Design review of an antibody Fv against a YtpR family tRNA-binding protein

The starting design was an antibody Fv that sat against loops and strands of a YtpR family tRNA-binding protein from an unclassified Spiroplasma. The target sequence may represent one domain of that protein. All structures and outcomes here were computed rather than measured, so every effect on binding is a prediction.

Target: MGCSLLFGVQSFPFNINQQPQFIVGKILERKKHPNSDKLNICQVDIGLSTEQIICGADNCDIGQLVVVARVGAIMPSCLKIVPSELRGIISNGMLCSERELGLPITIIGKKIMLLSKQQYHLGNSFWKEYYNGQN

Starting design: VH: EVKLEESGGGLVQPGGSMKLSCVASGFSVSDYWMNWVRQSPEKGLEWVAEISAKDDSGGTHYAESVKGRFTISRDDSKSSVYLQMNNLRPEDTGIYYCTRLKFLRFDYWGQGTLVTVSA VL: DIVLTQSPASLAVSLGQRATISCRASESLSFFGVDLLNWFQQKPGQPPKLLIYSADDLASGVPARFSGSGSGTDFSLNIHPMEEDDIAMYFCQQVKSKLITFGGGTKLEIK

Computed backbone of the complex, before any changes:
Amino acid sequence: MGCSLLFGVQSFPFNINQQPQFIVGKILERKKHPNSDKLNICQVDIGLSTEQIICGADNCDIGQLVVVARVGAIMPSCLKIVPSELRGIISNGMLCSERELGLPITIIGKKIMLLSKQQYHLGNSFWKEYYNGQN
Amino acid sequence: EVKLEESGGGLVQPGGSMKLSCVASGFSVSDYWMNWVRQSPEKGLEWVAEISAKDDSGGTHYAESVKGRFTISRDDSKSSVYLQMNNLRPEDTGIYYCTRLKFLRFDYWGQGTLVTVSA
Amino acid sequence: DIVLTQSPASLAVSLGQRATISCRASESLSFFGVDLLNWFQQKPGQPPKLLIYSADDLASGVPARFSGSGSGTDFSLNIHPMEEDDIAMYFCQQVKSKLITFGGGTKLEIK
């Protein structure tokens, strides 16, 4: 197994009949994990569904647009995103940081990437909109 | 102040049974995942068993080495946690600690009770 | 089961110097950016005492000369400056799996 890098950014298979691996989501709800004071349980709207996703970042605020790596996504590090669980609380995806996406780092610390509502639209492919904005 | 006090240890022959008790004070035992951890010179610290907090539907879990022989239980009205140990083996010898788990950390431990399994 | 391998098994450090104890996990202990590894100190005749949780967070009442670092599978406990009070056994522990495991321990002594 390996990851492909294309045009300086990781290239992922993209099929119009499949959900993108990296999708623009919106945080609808957030509460603390009952067994960890460093983790938040987020309900994240990804357009066609809402997914429960655990997040350890300081900035996973309600109403923010974020990058969701869906179950089945292959991260630039070659990590495959799978459903995961801590003490009975399930996470069905990952909220991504700039570092995890292989992007230039503009925010220091344990922060997820927050997306501008002017450029990014709920439910759309993150990579497709990111590259459109580069033009 | 938080305290955990274990009792019930002692000398037992292989194949025997023993029940350990842990009395908690200074906190509600139902709010924590309560655990038994044992220690021997040969194996160091070894997690043995846990029982979930009352509001968490986590149940009980056991180390593979004790599964089927040991049973952890809780009596919230007595602020107590128990470890029933059956079919004891010499390798079960050690100091047994009662400890509590919350926020994925074991912040308080009892002084331990010695269990010796020997002919 | 997640196996934790500590090194060295025994370490002697001069007063005032840095002691470094390593813990390697058989699989990643990272969970959404939080590393689920704890460190304990144990002095003779006493139960374990929590020093570090979540790899690098100092437990209440623990002196700042203790620090934790590392992520994923490789972790370290650092003590600087070394003091006589720090003579003890040290254990790492993972809490990512419901089947909790400990490292084999490291004996720390004055050189």
């Amino acid at each position: 197994m390996g990851c492909s890098l294309l045009f300086g950014v990781q290239s992922f298979p993209f099929n119009i009949n499949q959900q993108p691996q990296f999708i623009v989501g919106k945080i609808l709800e957030r509460k603390k994990h009952p067994n960890s004071d460093k983790l938040n349980i987020c309900q994240v709207d990804i357009g066609l569904s809402t997914e429960q996703i655990i997040c350890g970042a300081d900035n996973c605020d309600i109403g923010q647009l974020v990058v969701v790596a869906r179950v089945g996504a292959i991260m630039p590090s070659c990590l495959k995103i799978v459903p995961s669980e801590l003490r009975g609380i399930i996470s069905n995806g990952m909220l991504c940081s700039e570092r995890e996406l292989g992007l230039p780092i503009t925010i220091i610390g344990k922060k997820i990437m927050l997306l501008s509502k002017q450029q990014y639209h709920l439910g759309n492919s993150f990579w497709k909109e990111y590259y459109n904005g580069q033009n | 102040e938080v305290k955990l006090e274990e009792s019930g240890g002692g000398l037992v022959q292989p194949g025997g049974s023993m029940k350990l008790s842990c009395v908690a004070s200074g906190f509600s035992v139902s709010d924590y995942w309560m655990n038994w951890v044992r220690q021997s010179p040969e194996k160091g610290l070894e997690w043995v068993a846990e029982i979930s907090a009352k509001d968490d539907s986590g149940g009980t879990h056991y180390a593979e080495s004790v599964k089927g022989r040991f049973t952890i239980s809780r009596d919230d009205s007595k602020s107590s946690v128990y470890l029933q140990m059956n079919n004891l083996r010499p390798e079960d010898t050690g100091i047994y600690y009662c400890t509590r788990l919350k926020f994925l950390r074991f912040d308080y431990w009892g002084q331990g009770t010695l269990v010796t399994v020997s002919a | 089961d997640i196996v934790l391998t500590q090194s060295p098994a025994s370490l002697a450090v001069s007063l005032g110097q840095r002691a470094t104890i390593s813990c390697r996990a058989s699989e990643s202990l990272s969970f959404f950016g939080v590393d689920l590894l704890n460190w304990f100190q144990q002095k003779p005749g006493q139960p374990p005492k929590l020093l570090i949780y979540s790899a690098d967070d100092l437990a209440s009442g623990v002196p700042a000369r203790f620090s934790g670092s590392g992520s994923g599978t490789d972790f370290s406990l650092n003590i600087h400056p070394m003091e006589e009070d720090d003579i003890a056994m040290y254990f790492c522990q993972q809490v990512k799996s419901k089947l909790i495991t400990f490292g084999g321990g490291t004996k720390l002594e004055i050189k």

Numbering runs sequentially along each chain. Binder residues are marked VH or VL, and all others belong to the target.

In CDR-H3, VH Phe103 lay along the target loop from Asn35 to Asp37, while VH Leu104 touched Asn35, Leu86 and Arg87 and made a backbone hydrogen bond with Asn35. In CDR-L1, VL Phe31 and VL Phe32 covered a largely nonpolar patch that included Leu39, Ile54, Leu86 and Met94. Salt bridges joined VH Glu50 to Arg87, VH Arg105 to Asp37, and VL Asp57 to Lys38.

The first candidate combined VL Val34→Ala and VL Ser54→Asp, and the predicted verdict was that binding worsened. The valine had rested against Lys38 and Leu39, but alanine reached only Leu39. The aspartate kept the serine's contact with Lys38 and added a hydrogen bond through its backbone, yet brought negative charge close to Asp37. Lost packing, repulsion or both could have been responsible.

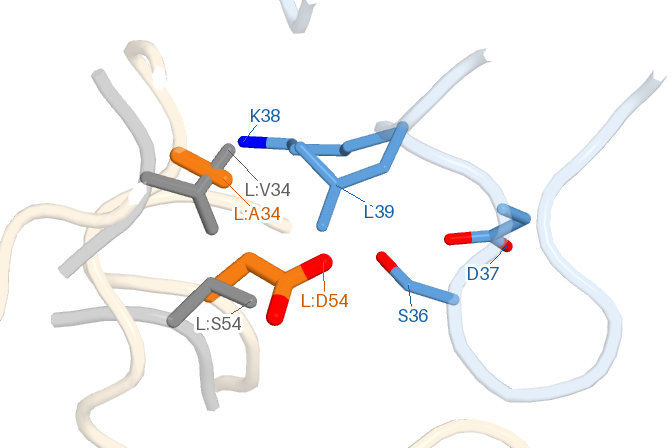
VL Val34→Ala and VL Ser54→Asp beside target Asp37, Lys38 and Leu39, with old side chains in gray, new ones in orange and target residues in blue. Each close-up shows one of several predicted models, with close polar atoms joined by dashes; the description keeps to bonds found in a majority of the models.

With VL Asp57→Phe, the modeled complex seemed more loosely bound than the starting design. The ring could lie against Lys38 but could not replace the salt bridge, and a new contact between VL Phe32 and Ser84 did not make up for it. The lysine appeared to prefer an opposite charge here.

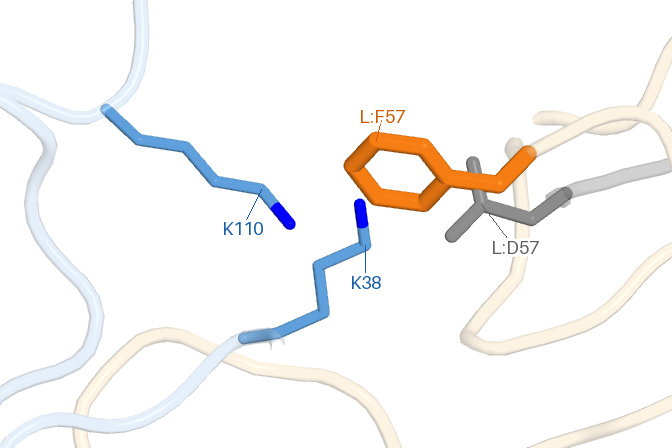
VL Asp57→Phe with target Lys38 and Lys110.

The VL Val34→Leu form was predicted to grip the target more tightly, and it became the running best. Leucine touched Lys38 and Leu39 just as valine had, so its longer side chain may simply have fitted their hydrocarbon surfaces better. Elsewhere, VH Trp33 met Arg87 and VH Asp56 hydrogen-bonded to Asn35, while VH Leu104 lost its backbone bond to Asn35.

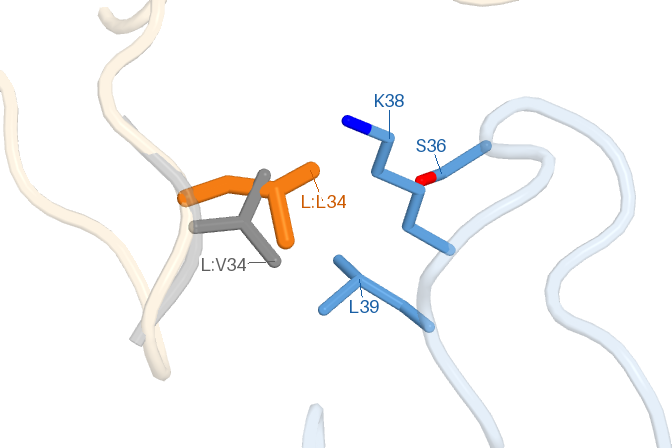
VL Val34→Leu with target Ser36, Lys38 and Leu39.

My read on VH Leu101→Gln, VL Phe31→Leu and VL Ile100→Thr together was a probable loss in predicted affinity. The phenylalanine had spanned Leu39, Ile54, Glu85 and Leu86, whereas leucine kept only Leu86, although neighboring VL Phe32 took up some of the vacated surface. The polar replacements gave up the packing of VH Leu101 and the faint touch of VL Ile100 on Arg87, which also lost its salt bridge to VH Glu50. No single substitution could be blamed.

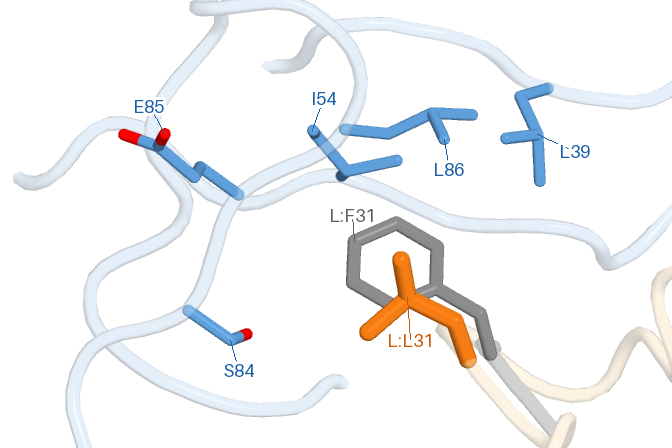
VL Phe31→Leu with target Leu39, Ile54 and Ser84 through Leu86.

For VH Leu104→Tyr with VL Phe31→Leu, the computed verdict was much worse binding. The model could not place this candidate reliably, leaving no new contacts to interpret. Both original residues had touched Leu86, so enlarging one while shrinking the other may have spoiled the fit around it.

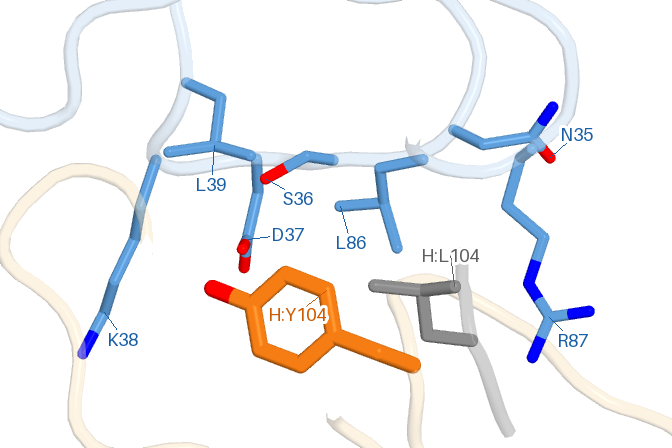
VH Leu104→Tyr with target Asn35 through Leu39, Leu86 and Arg87.

With VH Asp55→Ala and VH Phe103→Gly, the predicted complex seemed far more loosely bound. VH position 55 had no lasting contact in either form. The phenylalanine had lain against Asn35 and Ser36, but glycine only grazed that loop, and VH Trp33 picked up Asn35. Removing the side chain and making CDR-H3 more flexible was the likelier cause, though the pairing left this unproven.

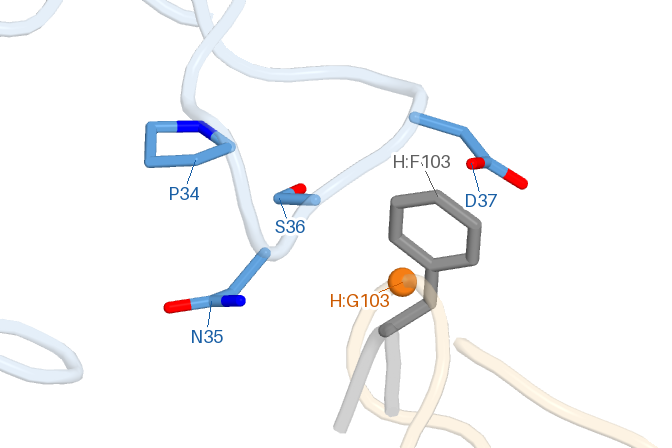
VH Phe103→Gly with target Pro34 through Asp37.

The form carrying VL Leu29→Val and VL Lys98→Arg was expected to hold the target more tightly, and both substitutions passed into the running best. VL position 29 stayed clear of the target. The lysine had made no steady contact either, but the arginine lay against Arg87 despite their like charges, as flat guanidinium groups sometimes do. The backbones of VL Val95 and VL Lys96 gained hydrogen bonds to Arg87, which left VH Trp33 and VH Glu50, and VH Phe103 came off Asn35. Holding Arg87 with CDR-L3 may have outweighed the lost salt bridge, but neither substitution was tested alone.

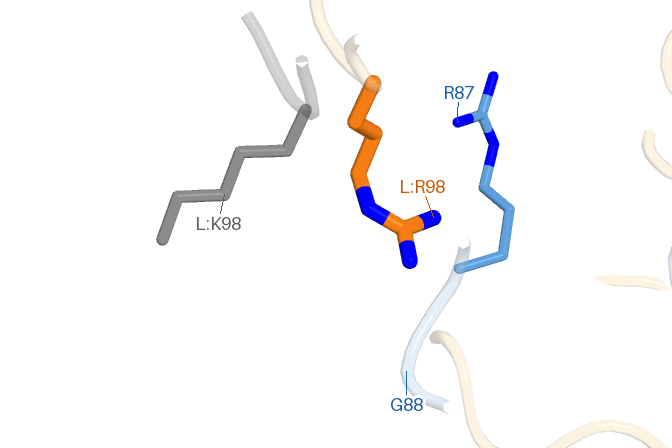
VL Lys98→Arg with target Arg87 and Gly88.

I read VL Lys96→Pro with VL Ser97→Arg as a probable large loss in modeled affinity. Both original residues had bonded to Arg87 through their backbones. Proline only brushed Leu86, the new arginine found no steady partner, and VL Val95 lost its bond too. Arg87 returned to VH Glu50 without rescuing the candidate. Because proline restricts the backbone, a distorted CDR-L3 was a plausible explanation.

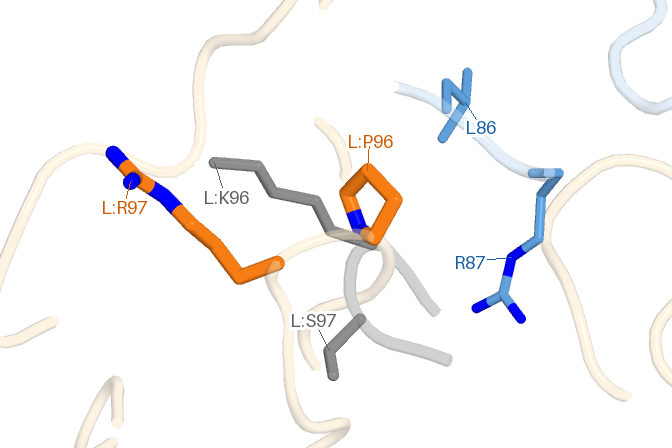
VL Lys96→Pro and VL Ser97→Arg with target Leu86 and Arg87.

The predicted verdict on VL Phe31→Leu with VL Asp57→Arg was that binding worsened sharply. Leucine again kept only Leu86 from the ring's footprint, which by then included Ser84. The arginine turned the salt bridge with Lys38 into a meeting of positive charges. VL Phe32 also left Met94, and CDR-L3 lost hydrogen bonds to Arg87, suggesting a wider disturbance along the light chain.

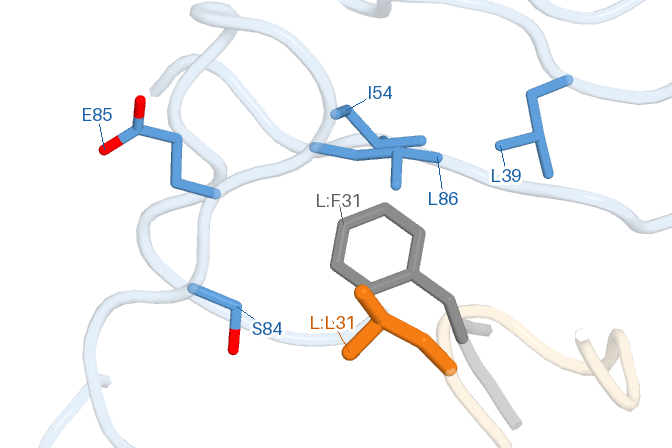
VL Phe31→Leu with target Leu39, Ile54 and Ser84 through Leu86.

With VL Phe31→Met, VL Asp57→Gly and VL Arg98→Ser, the computed complex looked much less tightly bound. Methionine, though long and nonpolar, reached only Leu86. Glycine abandoned Lys38, and serine kept just a trace of the arginine's contact with Arg87. Each substitution removed something from the interface, and their shares of the loss could not be separated.

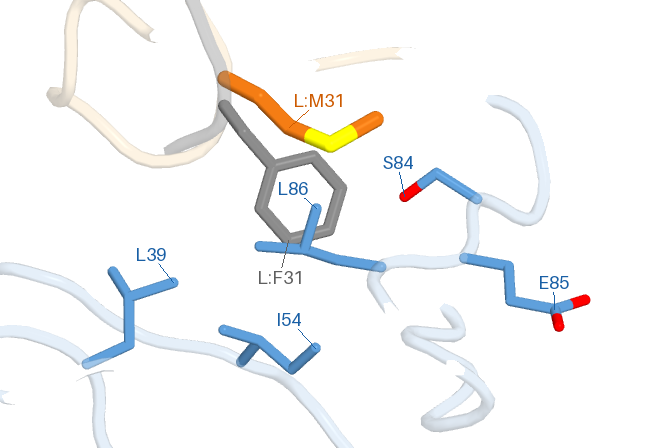
VL Phe31→Met with target Leu39, Ile54 and Ser84 through Leu86.

The VL Phe31→Ser form was predicted to grip the target far less tightly. Serine only skimmed Glu85 and Leu86. VL Phe32 gained Leu39 but lost Met94, and the bonds from VL Val95 and VL Lys96 to Arg87 disappeared. This substitution isolated the position and, taken with the leucine and methionine candidates, suggested that a broad ring was needed to span the patch.

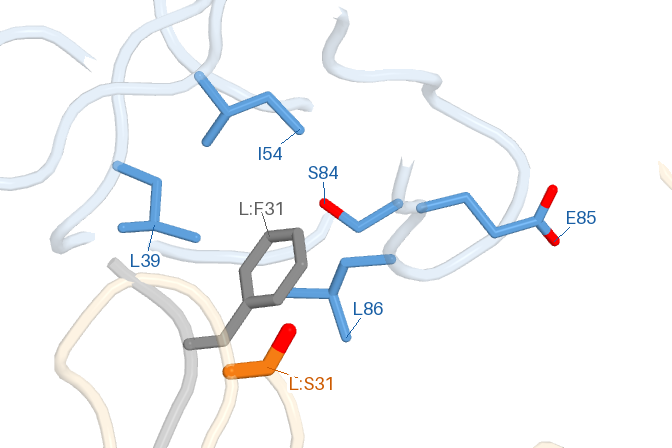
VL Phe31→Ser with target Leu39, Ile54 and Ser84 through Leu86.

My read on VH Leu104→Ile was probably a steep fall in predicted affinity. Leucine had sat against Leu86 and Arg87, while isoleucine scarcely reached Leu86. The salt bridge from VH Arg105 to Asp37 broke, and VL Phe31 lost Ile54. Isoleucine is as large and about as nonpolar as leucine but branches nearer the backbone, so shape appeared to matter here.

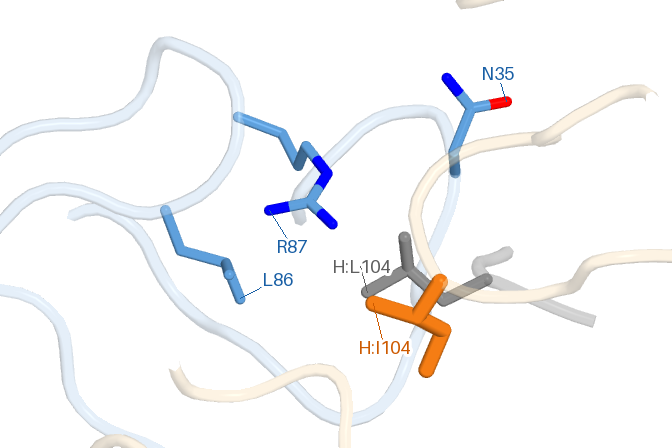
VH Leu104→Ile with target Asn35, Leu86 and Arg87.

For VH Ala53→Lys, VH Leu101→Met and VH Phe103→Asn together, the modeled verdict was improved binding, and this candidate became the running best. The lysine hydrogen-bonded to the backbone of Pro34, where alanine had made no steady contact. VH position 101 stayed off the target before and after. Where phenylalanine had only rested on Ser36 and Asp37, asparagine touched Asp37 and hydrogen-bonded to both its backbone and its side chain. VH Leu104 also regained its backbone bond with Asn35. An amide plausibly suited this polar loop, although the gain belonged to the combination.

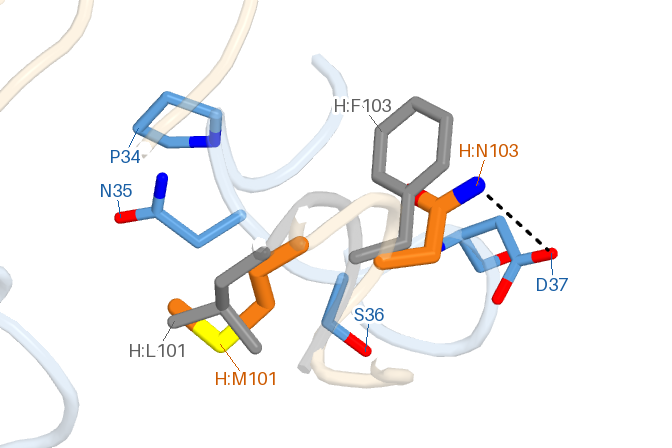
VH Phe103→Asn and VH Leu101→Met with target Pro34 through Asp37.

With VH Leu104→His, the predicted complex seemed far more loosely bound. Histidine touched only Ser36, giving up the leucine's contacts with Asn35, Leu86 and Arg87 along with its backbone bond. The bonds from VH Lys53 to Pro34 and from VL Lys96 to Arg87 went too. A polar ring apparently fitted this spot poorly, adding to the evidence that it called for leucine's particular shape.

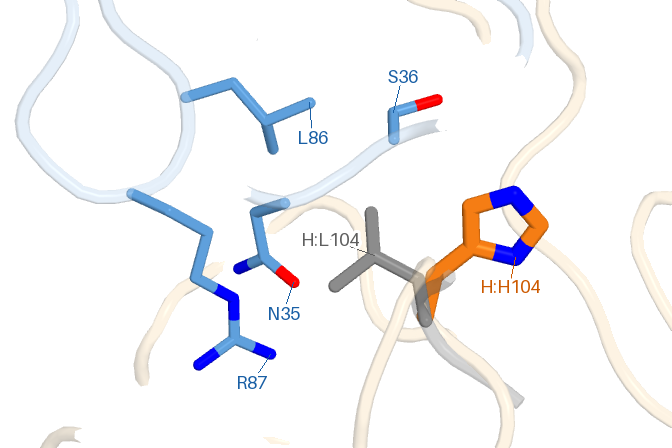
VH Leu104→His with target Asn35, Ser36, Leu86 and Arg87.

The VH Lys53→Leu form was expected to grip the target about as tightly, and the running best kept its lysine. Leucine lost the bond to Pro34 and made no lasting contact, while VH Asn103 picked up Ser36. The lysine's bond therefore seemed dispensable. That pointed toward VH Asn103 as a source of the earlier gain, without excluding VH Met101.

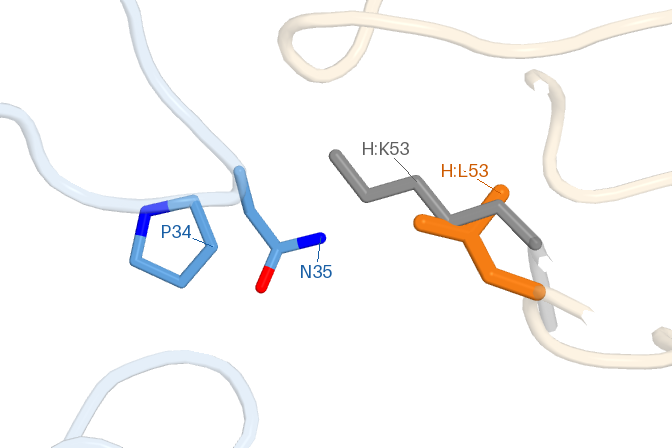
VH Lys53→Leu with target Pro34 and Asn35.

I read VH Lys53→Ser, VH Asn103→Ser and VH Leu104→Arg together as a likely large loss in computed affinity. No dependable binding pose emerged, so any explanation was tentative. The substitutions removed the side chains that had bonded to Pro34 and Asp37, and put a long, charged residue where leucine had met Leu86 and Arg87. The arginine was a natural suspect, given the other results at VH position 104, but was not isolated.

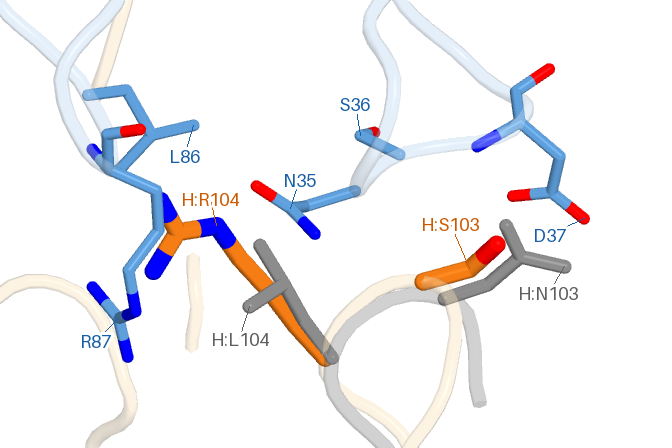
VH Leu104→Arg and VH Asn103→Ser, laid onto the earlier design's pose, with target Asn35 through Asp37, Leu86 and Arg87.

The best design overall carried VH Ala53→Lys, VH Leu101→Met, VH Phe103→Asn, VL Leu29→Val, VL Val34→Leu and VL Lys98→Arg. It was predicted to bind far better than the starting design, and its interface was modeled with confidence.

Final design: VH: EVKLEESGGGLVQPGGSMKLSCVASGFSVSDYWMNWVRQSPEKGLEWVAEISKKDDSGGTHYAESVKGRFTISRDDSKSSVYLQMNNLRPEDTGIYYCTRMKNLRFDYWGQGTLVTVSA VL: DIVLTQSPASLAVSLGQRATISCRASESVSFFGLDLLNWFQQKPGQPPKLLIYSADDLASGVPARFSGSGSGTDFSLNIHPMEEDDIAMYFCQQVKSRLITFGGGTKLEIK

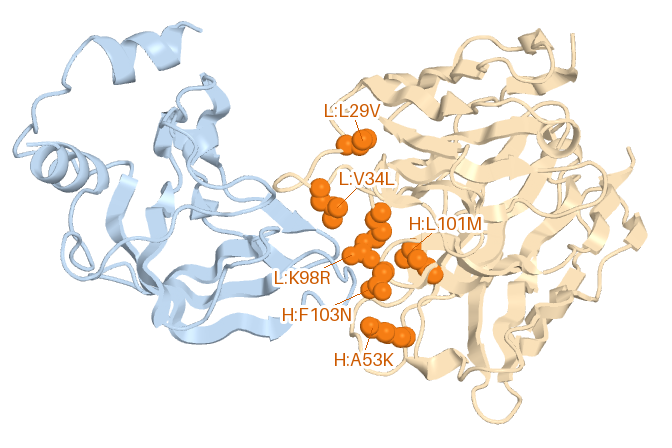
The whole final complex, with the target in pale blue, the binder in pale orange and side chains that differ from the start as orange spheres.

The predictions favored a binder that covered the target's nonpolar patch closely and met the adjoining loops with polar partners. The clearest preferences were phenylalanine at VL 31, spanning Leu39, Ile54 and Leu86, and leucine at VH 104, against Asn35, Leu86 and Arg87. Lys38 was best served by aspartate at VL 57 for charge and leucine at VL 34 for packing. The best design also kept VL Phe32 on Ile54 and Met94 and VH Arg105 paired with Asp37, though neither was varied. Asparagine at VH 103 facing Asp37, and arginine at VL 98 beside a CDR-L3 backbone bonded to Arg87, were favored as parts of combinations. VH 53 accepted either lysine or leucine.

The predictions argued against a smaller or nonaromatic residue at VL 31, against replacing VH Leu104 even with isoleucine, and against giving up the acid at VL 57. On the weaker evidence of combined substitutions, they also discouraged glycine at VH 103, alanine at VL 34, an acid at VL 54 near Asp37, and proline at VL 96 or arginine at VL 97 in the stretch that held Arg87.